# Designing a minibinder for a bacterial HAD-superfamily hydrolase

Target, a bacterial HAD-superfamily hydrolase (subfamily IA, variant 1): MSDRTEASLAHIRGELDTGSVAGIIFDMDGTLVDSGLDFAAMRREMGLPDGVPLLETLENLSAAEAARCRAILLRHEEAGAERASVLPGVFQFLERLRGLGVRRAVFTRNSRSVAEATLTRCGLRFDLVVTRDDGPVKPDPWAIRHICEVWGVAPAQVAVIGDYRFDIEAGIRAGARTVFFTRGRSGENLPGADLAEFHLENFQETDRLMQTLGL

Starting binder: MMTIAEQIAWLRKELKRMRAKAQSADAPPGGGLTPAERARFRAYREELIALEYLAHDYGDDSPRF

The predicted pose of the binder on its target:
Amino acid sequence: MSDRTEASLAHIRGELDTGSVAGIIFDMDGTLVDSGLDFAAMRREMGLPDGVPLLETLENLSAAEAARCRAILLRHEEAGAERASVLPGVFQFLERLRGLGVRRAVFTRNSRSVAEATLTRCGLRFDLVVTRDDGPVKPDPWAIRHICEVWGVAPAQVAVIGDYRFDIEAGIRAGARTVFFTRGRSGENLPGADLAEFHLENFQETDRLMQTLGL
Amino acid sequence: MMTIAEQIAWLRKELKRMRAKAQSADAPPGGGLTPAERARFRAYREELIALEYLAHDYGDDSPRF
Repeated sequence: MSDRTEASLAHIRGELDTGSVAGIIFDMDGTLVDSGLDFAAMRREMGLPDGVPLLETLENLSAAEAARCRAILLRHEEAGAERASVLPGVFQFLERLRGLGVRRAVFTRNSRSVAEATLTRCGLRFDLVVTRDDGPVKPDPWAIRHICEVWGVAPAQVAVIGDYRFDIEAGIRAGARTVFFTRGRSGENLPGADLAEFHLENFQETDRLMQTLGL
Repeated sequence: MMTIAEQIAWLRKELKRMRAKAQSADAPPGGGLTPAERARFRAYREELIALEYLAHDYGDDSPRF
């Protein structure tokens, strides 16, 4: 009786895996935490025009000028880590995922030292954190593929949650499910929001997201 | 003949409509899109990505670092 019943339940659960998520990969800044980073102030200090994409612009500078700008960037990131706070509902959502056995990881364009300091200050713990020091940064799919390899799952079994185009493009290129975190700005034109499969407004009300992810 | 800008606007509108259906209050577990509709969503998304790169039109131009 019990062996056959357990086999039947395992089969039913196996069928549900086609839409079920085994893990979620989170962006850090603007999704899990608010670091209060002032990108305009960074650009002014670097001598860069308003509105330019920072990391990509640094790639086009001379080695000496890129190094100067990276030092400014790191200093601002370190200050951001010192003041970072967790966004509403994040702790509750992460605990809900833990209780369901859903894996959790972070991917970020921050340095490893800043990412670790930020998460530590915020009381957030993840088994796997992938930073700009580990490999190609988003929107390259490398981080998502790497996390999936460590977890032993296909990208189609994970969801990526972020608040910017880089997160969603990385997810798309990896073949992951995509969630755009709007943070109450759903009436605004947000880069990447149109590409995502789901819009999450806040982490305090996640039942619809959980249902969509098969959880 | 639609311009690139008009095609981008149309795709953004269609993707928004499909996403609203997918996550509606009445959607069943796993979302409200059929497999065919999910495939169409992905196809439209790929087309939008290509057109946005061609036109350099990514929406709001307030980039992160």

All structures and binding effects described here are computed, and none has been measured.

## The binder's helices and tail

What does Arg19→Tyr/Leu48→His do to the starting binder, our initial reference?

Result: A predicted loss. Tyr19 still lies against target Glu197, Phe198 and His199, but lacks arginine's hydrogen bonds to the backbone of target Asp194 and Ala196. His48 brings a polar ring to the target's hydrophobic Leu195. Either edit could be responsible.

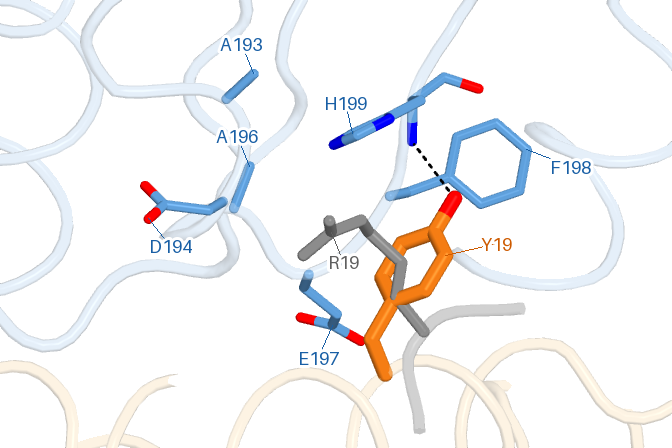
Arg19→Tyr beside target Asp194 and Ala196 through His199, with the old side chain gray, the new one orange and target residues blue. The close-ups each come from a single predicted structure, whose polar contacts are dashed; the text goes by what most predictions agree on, which may be fewer bonds.

How does Tyr58→Phe/Asp60→Asn fare?

Result: It comes out ahead in the prediction and becomes the reference. Phe58 rests against target Arg165 as tyrosine did, so the hydroxyl seems dispensable. Position 60 sheds its charge and shifts from target Pro191 to Asn189, forming a backbone-to-backbone hydrogen bond. The pair may seat the tail better.

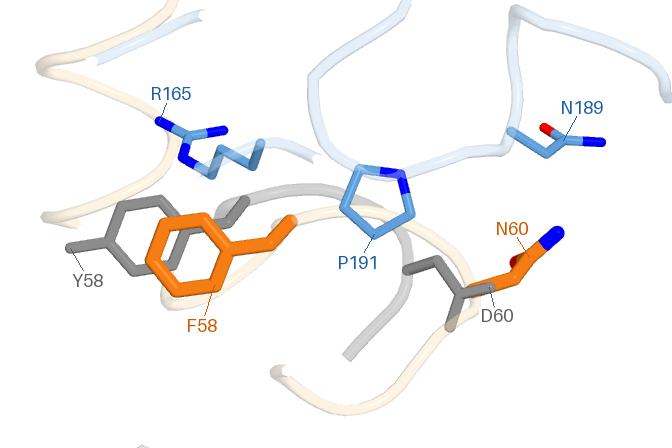
Tyr58→Phe and Asp60→Asn with target Arg165, Asn189 and Pro191.

What follows from Phe41→Leu/Arg45→Gln?

Result: A predicted gain, and both edits carry forward. Leu41 keeps contact with target Glu197 but leaves Ala196. Gln45 stays against target Ile172, exchanging arginine's salt bridge to Glu197 for a hydrogen bond to the Leu195 backbone. Smaller side chains may let this helix settle more comfortably. Binder Asn60 loses its new hydrogen bond, which therefore seems inessential.

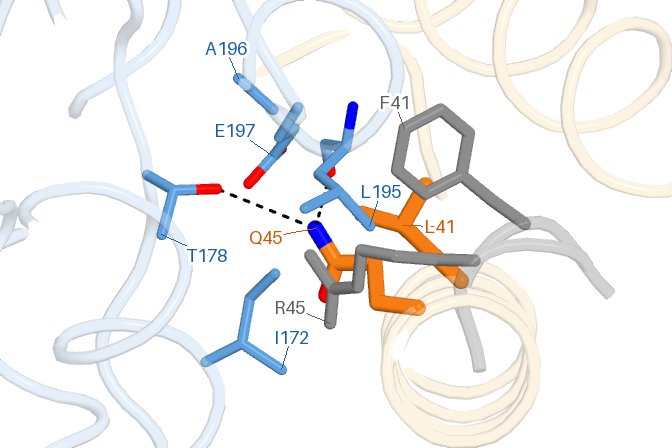
Phe41→Leu and Arg45→Gln with target Ile172, Leu195, Ala196 and Glu197.

What is the effect of Leu15→Lys/Gln23→Asp/Pro29→Ala?

Result: The mutant is predicted to be harmful. Asp23 forms a salt bridge with target Arg208 but loses glutamine's hydrogen bond to the His199 backbone. Lys15 reaches target Asp194 and Leu195, while binder Arg12 loses its salt bridge to Asp194, suggesting competition between the positive side chains. Position 29 remains peripheral.

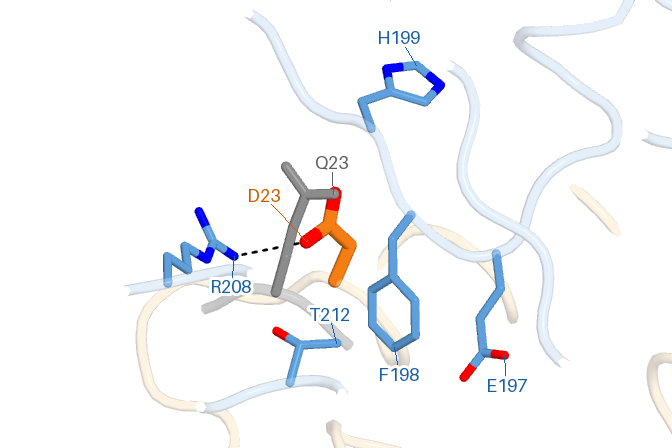
Gln23→Asp with target Phe198, His199 and Arg208.

## The site around target Phe39

How does Ala9→Glu/Phe65→Arg compare with the reference?

Result: It is predicted to be harmless, but brings no gain and is not kept. Position 9 has no lasting target contact either way. Arg65 gives up phenylalanine's packing against target Leu37 and Leu55, stays beside Phe39, and forms salt bridges with target Asp27 and Asp163. Charge pairing may offset the lost hydrophobic contact.

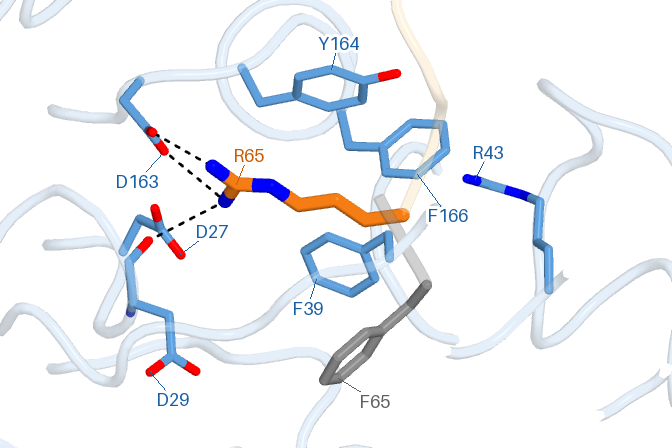
Phe65→Arg with target Asp27, Asp29, Phe39 and Asp163.

What happens with Glu52→Gln/Arg64→Glu?

Result: The prediction is about level, so the reference stays. Gln52 trades a salt bridge with target Arg165 for a hydrogen bond to Asp194. Reversing the charge at 64 replaces target Asp163 with Arg43 and Arg109 as partners, though it also approaches target Glu56. This mixed-charge site appears able to accommodate either sign.

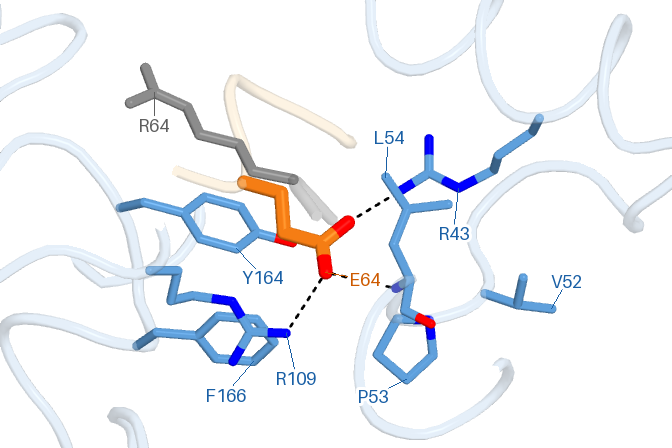
Arg64→Glu with target Arg43, Pro53, Leu54 and Arg109.

## The patch around target Ile172 and Leu195

What does restoring two starting residues, Gln45→Arg/Asn60→Asp, do?

Result: A large predicted loss. Arg45 lies against target Ile172 and Leu195 and hydrogen-bonds to Thr178, but loses glutamine's backbone bond without recovering the Glu197 salt bridge. Position 60 only grazes the target in either form. An unpaired charge on a hydrophobic patch is a plausible cause, although neither edit is isolated.

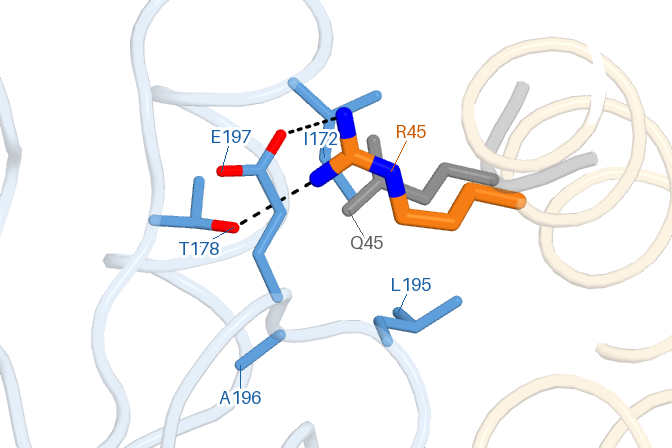
Gln45→Arg with target Ile172, Thr178, Leu195 and Glu197.

How does Ala27→Ser/Gln45→Tyr/Ile49→Phe turn out?

Result: It comes out far behind in the prediction. No reliable binding arrangement emerges, so the new contacts are unknown. In the reference, Ala27 bonds through its backbone to target Gln211, while Gln45 and Ile49 meet target Ile172 and Leu195. Aromatic rings at both helix positions might crowd that patch.

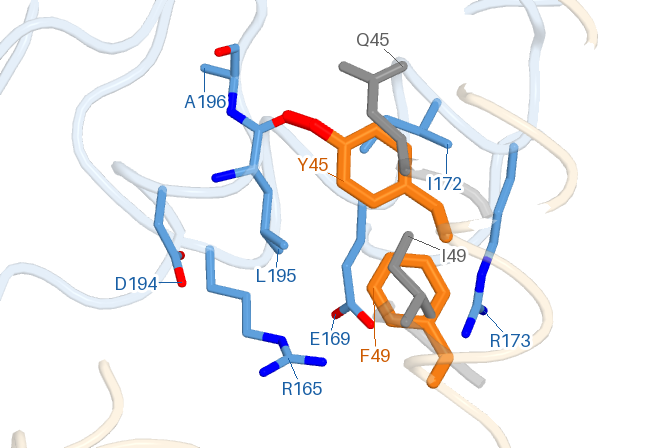
Gln45→Tyr and Ile49→Phe with target Glu169, Ile172 and Leu195.

What comes of Glu46→Leu/Glu52→Arg/Phe65→Arg?

Result: This mutant is predicted to be helpful and becomes the reference. Leu46 lies against target Ile172 and Arg173, where glutamate made little contact. Arg52 leaves target Arg165 for a salt bridge with Asp194 and a hydrogen bond to the Pro191 backbone. Arg65 now pairs with target Asp29 and Glu77, despite nearby Arg132. Since Phe65→Arg brought no gain in its earlier pairing, the helix edits may matter more, but credit cannot be divided.

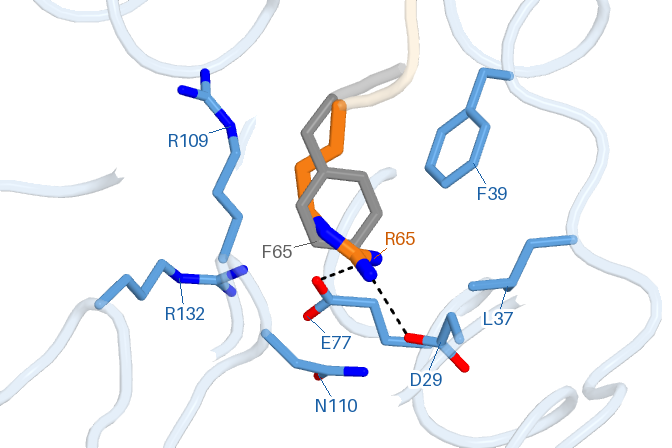
Phe65→Arg with target Asp29, Phe39, Glu77, Arg109 and Arg132.

## The target strand at Phe198 and its surroundings

What is the effect of Ala22→Glu/Gln23→Asn?

Result: The pair is predicted to be harmless and is not adopted. Glu22 leaves target Phe198 and forms a salt bridge with Arg177, but sits near the like charge of Glu197. Asn23 keeps touching target Phe198, switching its hydrogen bonding from His199 to Glu197 and Thr212. These exchanges seem to balance.

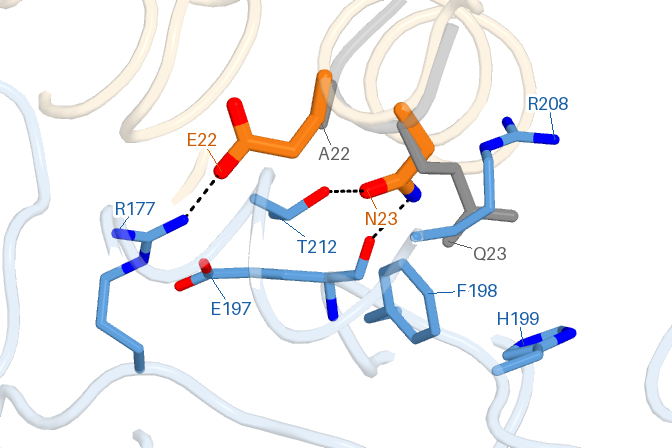
Ala22→Glu and Gln23→Asn with target Arg177, Glu197, Phe198 and Thr212.

How does Arg19→Val/Gly30→Tyr/Arg65→Tyr fare?

Result: It comes out behind in the prediction. Val19 retains only packing against target Glu197 from arginine's broad network. Tyr30 loses glycine's backbone bonds to target Arg177 and Gln211, and binder Gly31 lets go of target Thr212; the loop may need glycine's flexibility. Tyr65 stays in its site, replacing salt bridges with hydrogen bonds to target Glu77 and Asn110.

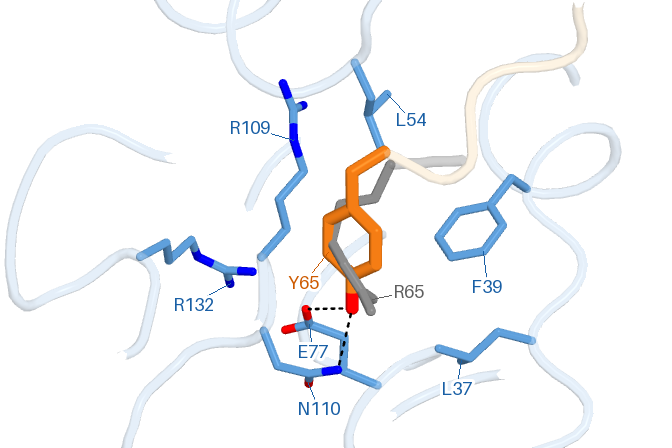
Arg65→Tyr with target Phe39, Glu77, Arg109 and Asn110.

What happens with Arg19→Ser/Ala25→Ser?

Result: There is no clear predicted change, and the reference stands. Ser19 bonds only to the backbone of target Glu197, giving up the Glu188 salt bridge and the rest of arginine's network. Position 25 still just brushes target Arg208. The contacts do not explain this tolerance, which suggests that removing Arg19 is not enough to account for the earlier losses.

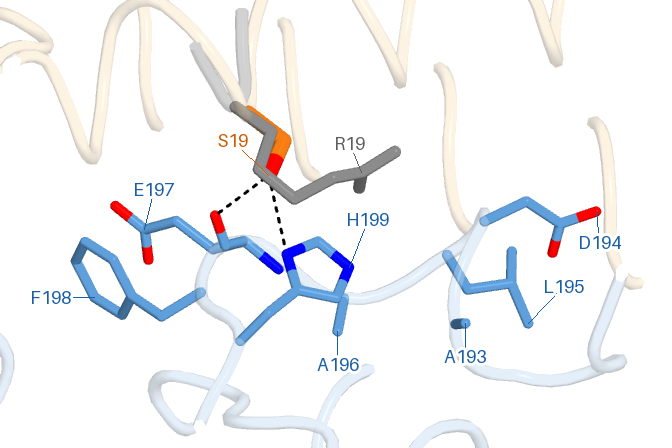
Arg19→Ser with target Ala193 through His199.

What does Leu33→Lys/Leu41→Tyr do?

Result: A predicted loss. Position 33 remains marginal, drifting from target Glu197 toward Asp17. Tyr41 keeps the Glu197 contact and adds a hydrogen bond to the target's Ala196 backbone. That addition does not explain a loss, but bulk might, since an earlier gain included removing a ring here.

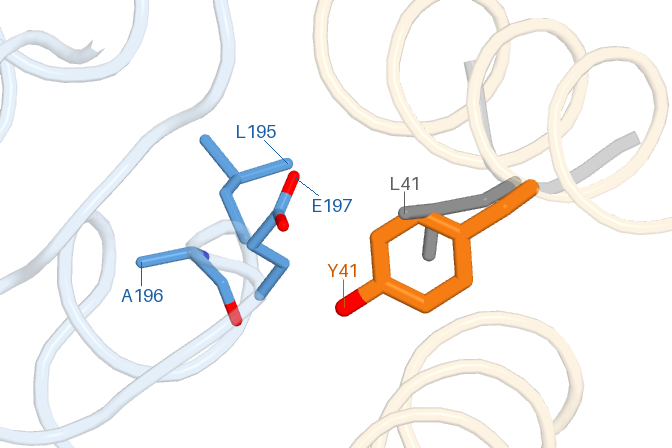
Leu41→Tyr with target Leu195, Ala196 and Glu197.

## Target Leu195 and the tail's contacts

How does Leu15→Arg/Asp61→Tyr compare?

Result: It is predicted to be very harmful. Asp61 hydrogen-bonds to target Tyr164 and pairs with Arg165; tyrosine abandons both for Leu190 and Pro191. Arg15 reaches target Asp194 beside Leu195, much as Lys15 did, while binder Arg12 and Arg19 lose hydrogen bonds. Both a lost tail anchor and crowded positive charge could contribute.

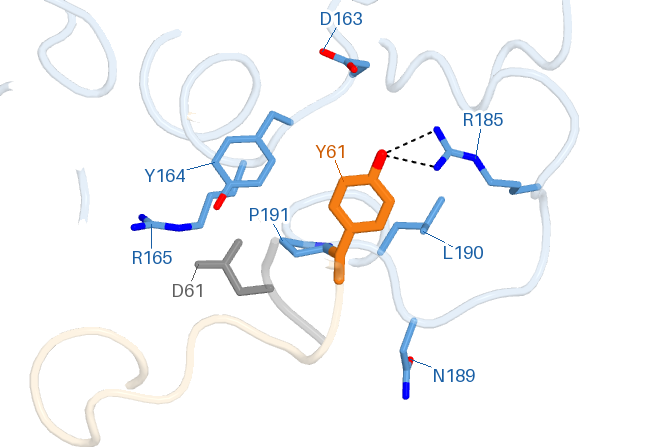
Asp61→Tyr with target Tyr164, Arg165, Leu190 and Pro191.

What follows from Gln23→Ala/Gln45→Phe?

Result: The predicted loss is large. Ala23 still touches target Phe198 but cannot make glutamine's bond to the His199 backbone. Phe45 spreads across target Ile172, Leu195, Ala196 and Glu197, yet forfeits the Leu195 backbone bond, and binder Leu15 and Lys16 lose contact. The ring may lever the binder out of place.

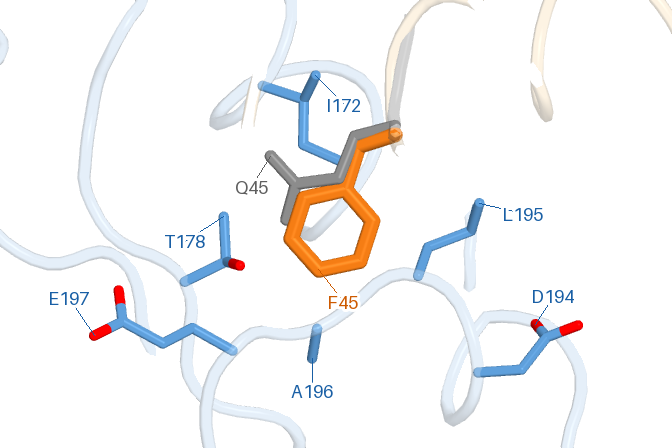
Gln45→Phe with target Ile172, Leu195, Ala196 and Glu197.

How does Leu46→Ala/Ile49→Trp/Arg65→Phe turn out?

Result: The mutant comes out behind in the prediction. Ala46 scarcely reaches target Ile172, and Trp49 leaves Ile172 and Leu195, lying against Glu169 and Arg173. Phe65 exchanges salt bridges for hydrophobic packing that includes target Leu37 and Leu73. As phenylalanine and arginine previously looked comparable there, the uncovered hydrophobic patch is the likelier cause.

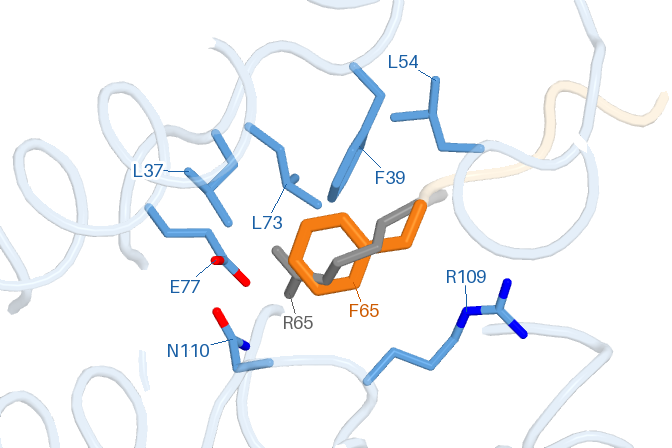
Arg65→Phe with target Leu37, Phe39, Leu73 and Glu77.

What is the effect of Leu41→Glu/Arg64→Leu?

Result: It is predicted to be harmful. Glu41 replaces packing against target Glu197 with a likely repulsion. Leu64 loses the target Asp163 salt bridge and Tyr164 contact, and hardly meets Phe39. Unlike the earlier Glu64, it finds no substitute partners. Either edit may contribute.

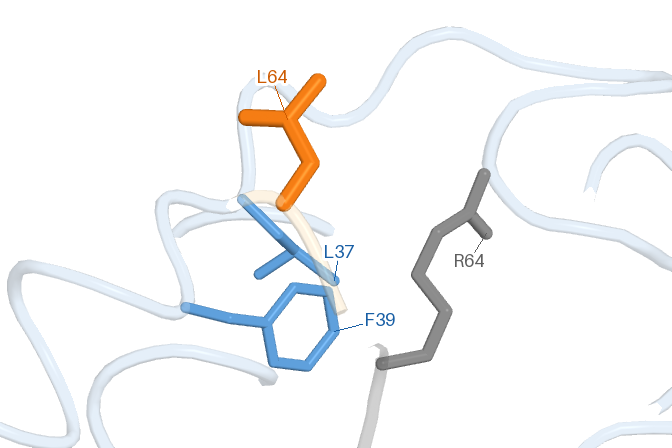
Arg64→Leu with target Leu37 and Phe39, the old binder laid onto the new pose.

What does Pro29→Ile/Arg38→Met do?

Result: The pair is predicted to be harmless, and the reference is retained. Ile29 makes firmer contact with target Gly214 than proline did. Met38 loses a salt bridge to target Asp17 but removes a like charge near Arg177, lying against Arg177 and Glu197 instead. The effects may cancel.

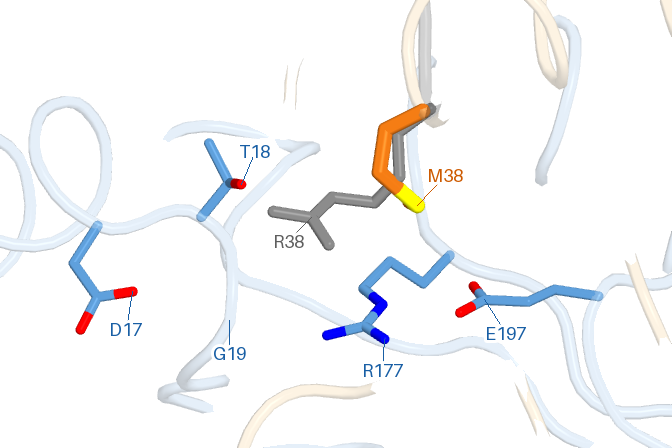
Arg38→Met with target Asp17, Arg177 and Glu197.

## What the target wants from a binder

The best design carries Phe41→Leu/Arg45→Gln/Glu46→Leu/Glu52→Arg/Tyr58→Phe/Asp60→Asn/Phe65→Arg. It comes out far ahead of the start in the prediction, with a confidently modelled interface.

Its sequence: MMTIAEQIAWLRKELKRMRAKAQSADAPPGGGLTPAERARLRAYQLELIALRYLAHDFGNDSPRR

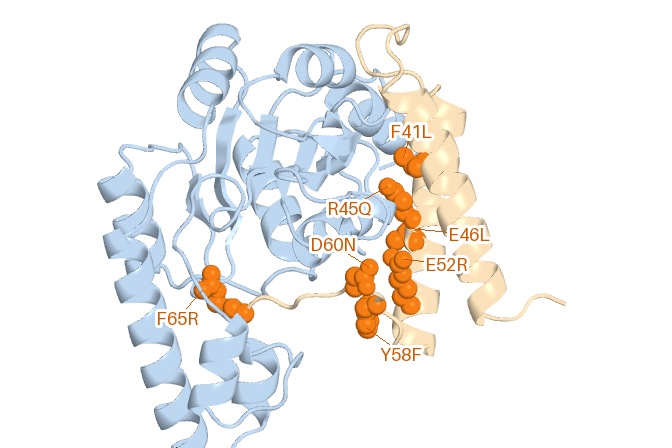
The whole final complex, with the target pale blue, the binder pale orange and side chains that differ from the start as orange spheres.

Because the edits came in groups, preferences at single positions are inferences. The predictions favor covering target Ile172 and Leu195 with medium-sized aliphatic side chains at binder positions 15, 46, 48 and 49, with leucine at 41 alongside. Position 45 appears to want a neutral hydrogen-bonding side chain: every mutant replacing its glutamine shows a large predicted loss.

Around that patch, the predictions favor binder Arg52 near target Asp194, Asp61 against target Tyr164 and Arg165, and a flexible Gly30 offering backbone bonds. In the tail, they favor Phe58 with Asn60, a charged residue that finds partners at 64, and either arginine or phenylalanine at 65. Positions 19, 22, 23 and 38 tolerate some substitutions despite their contacts.

The predictions argue against aromatic bulk at 41, 45 and 49, positive charge at 15, and negative charge at 41 beside target Glu197. They favor side chains sized to fit the hydrophobic patch, with complementary charges around its edge.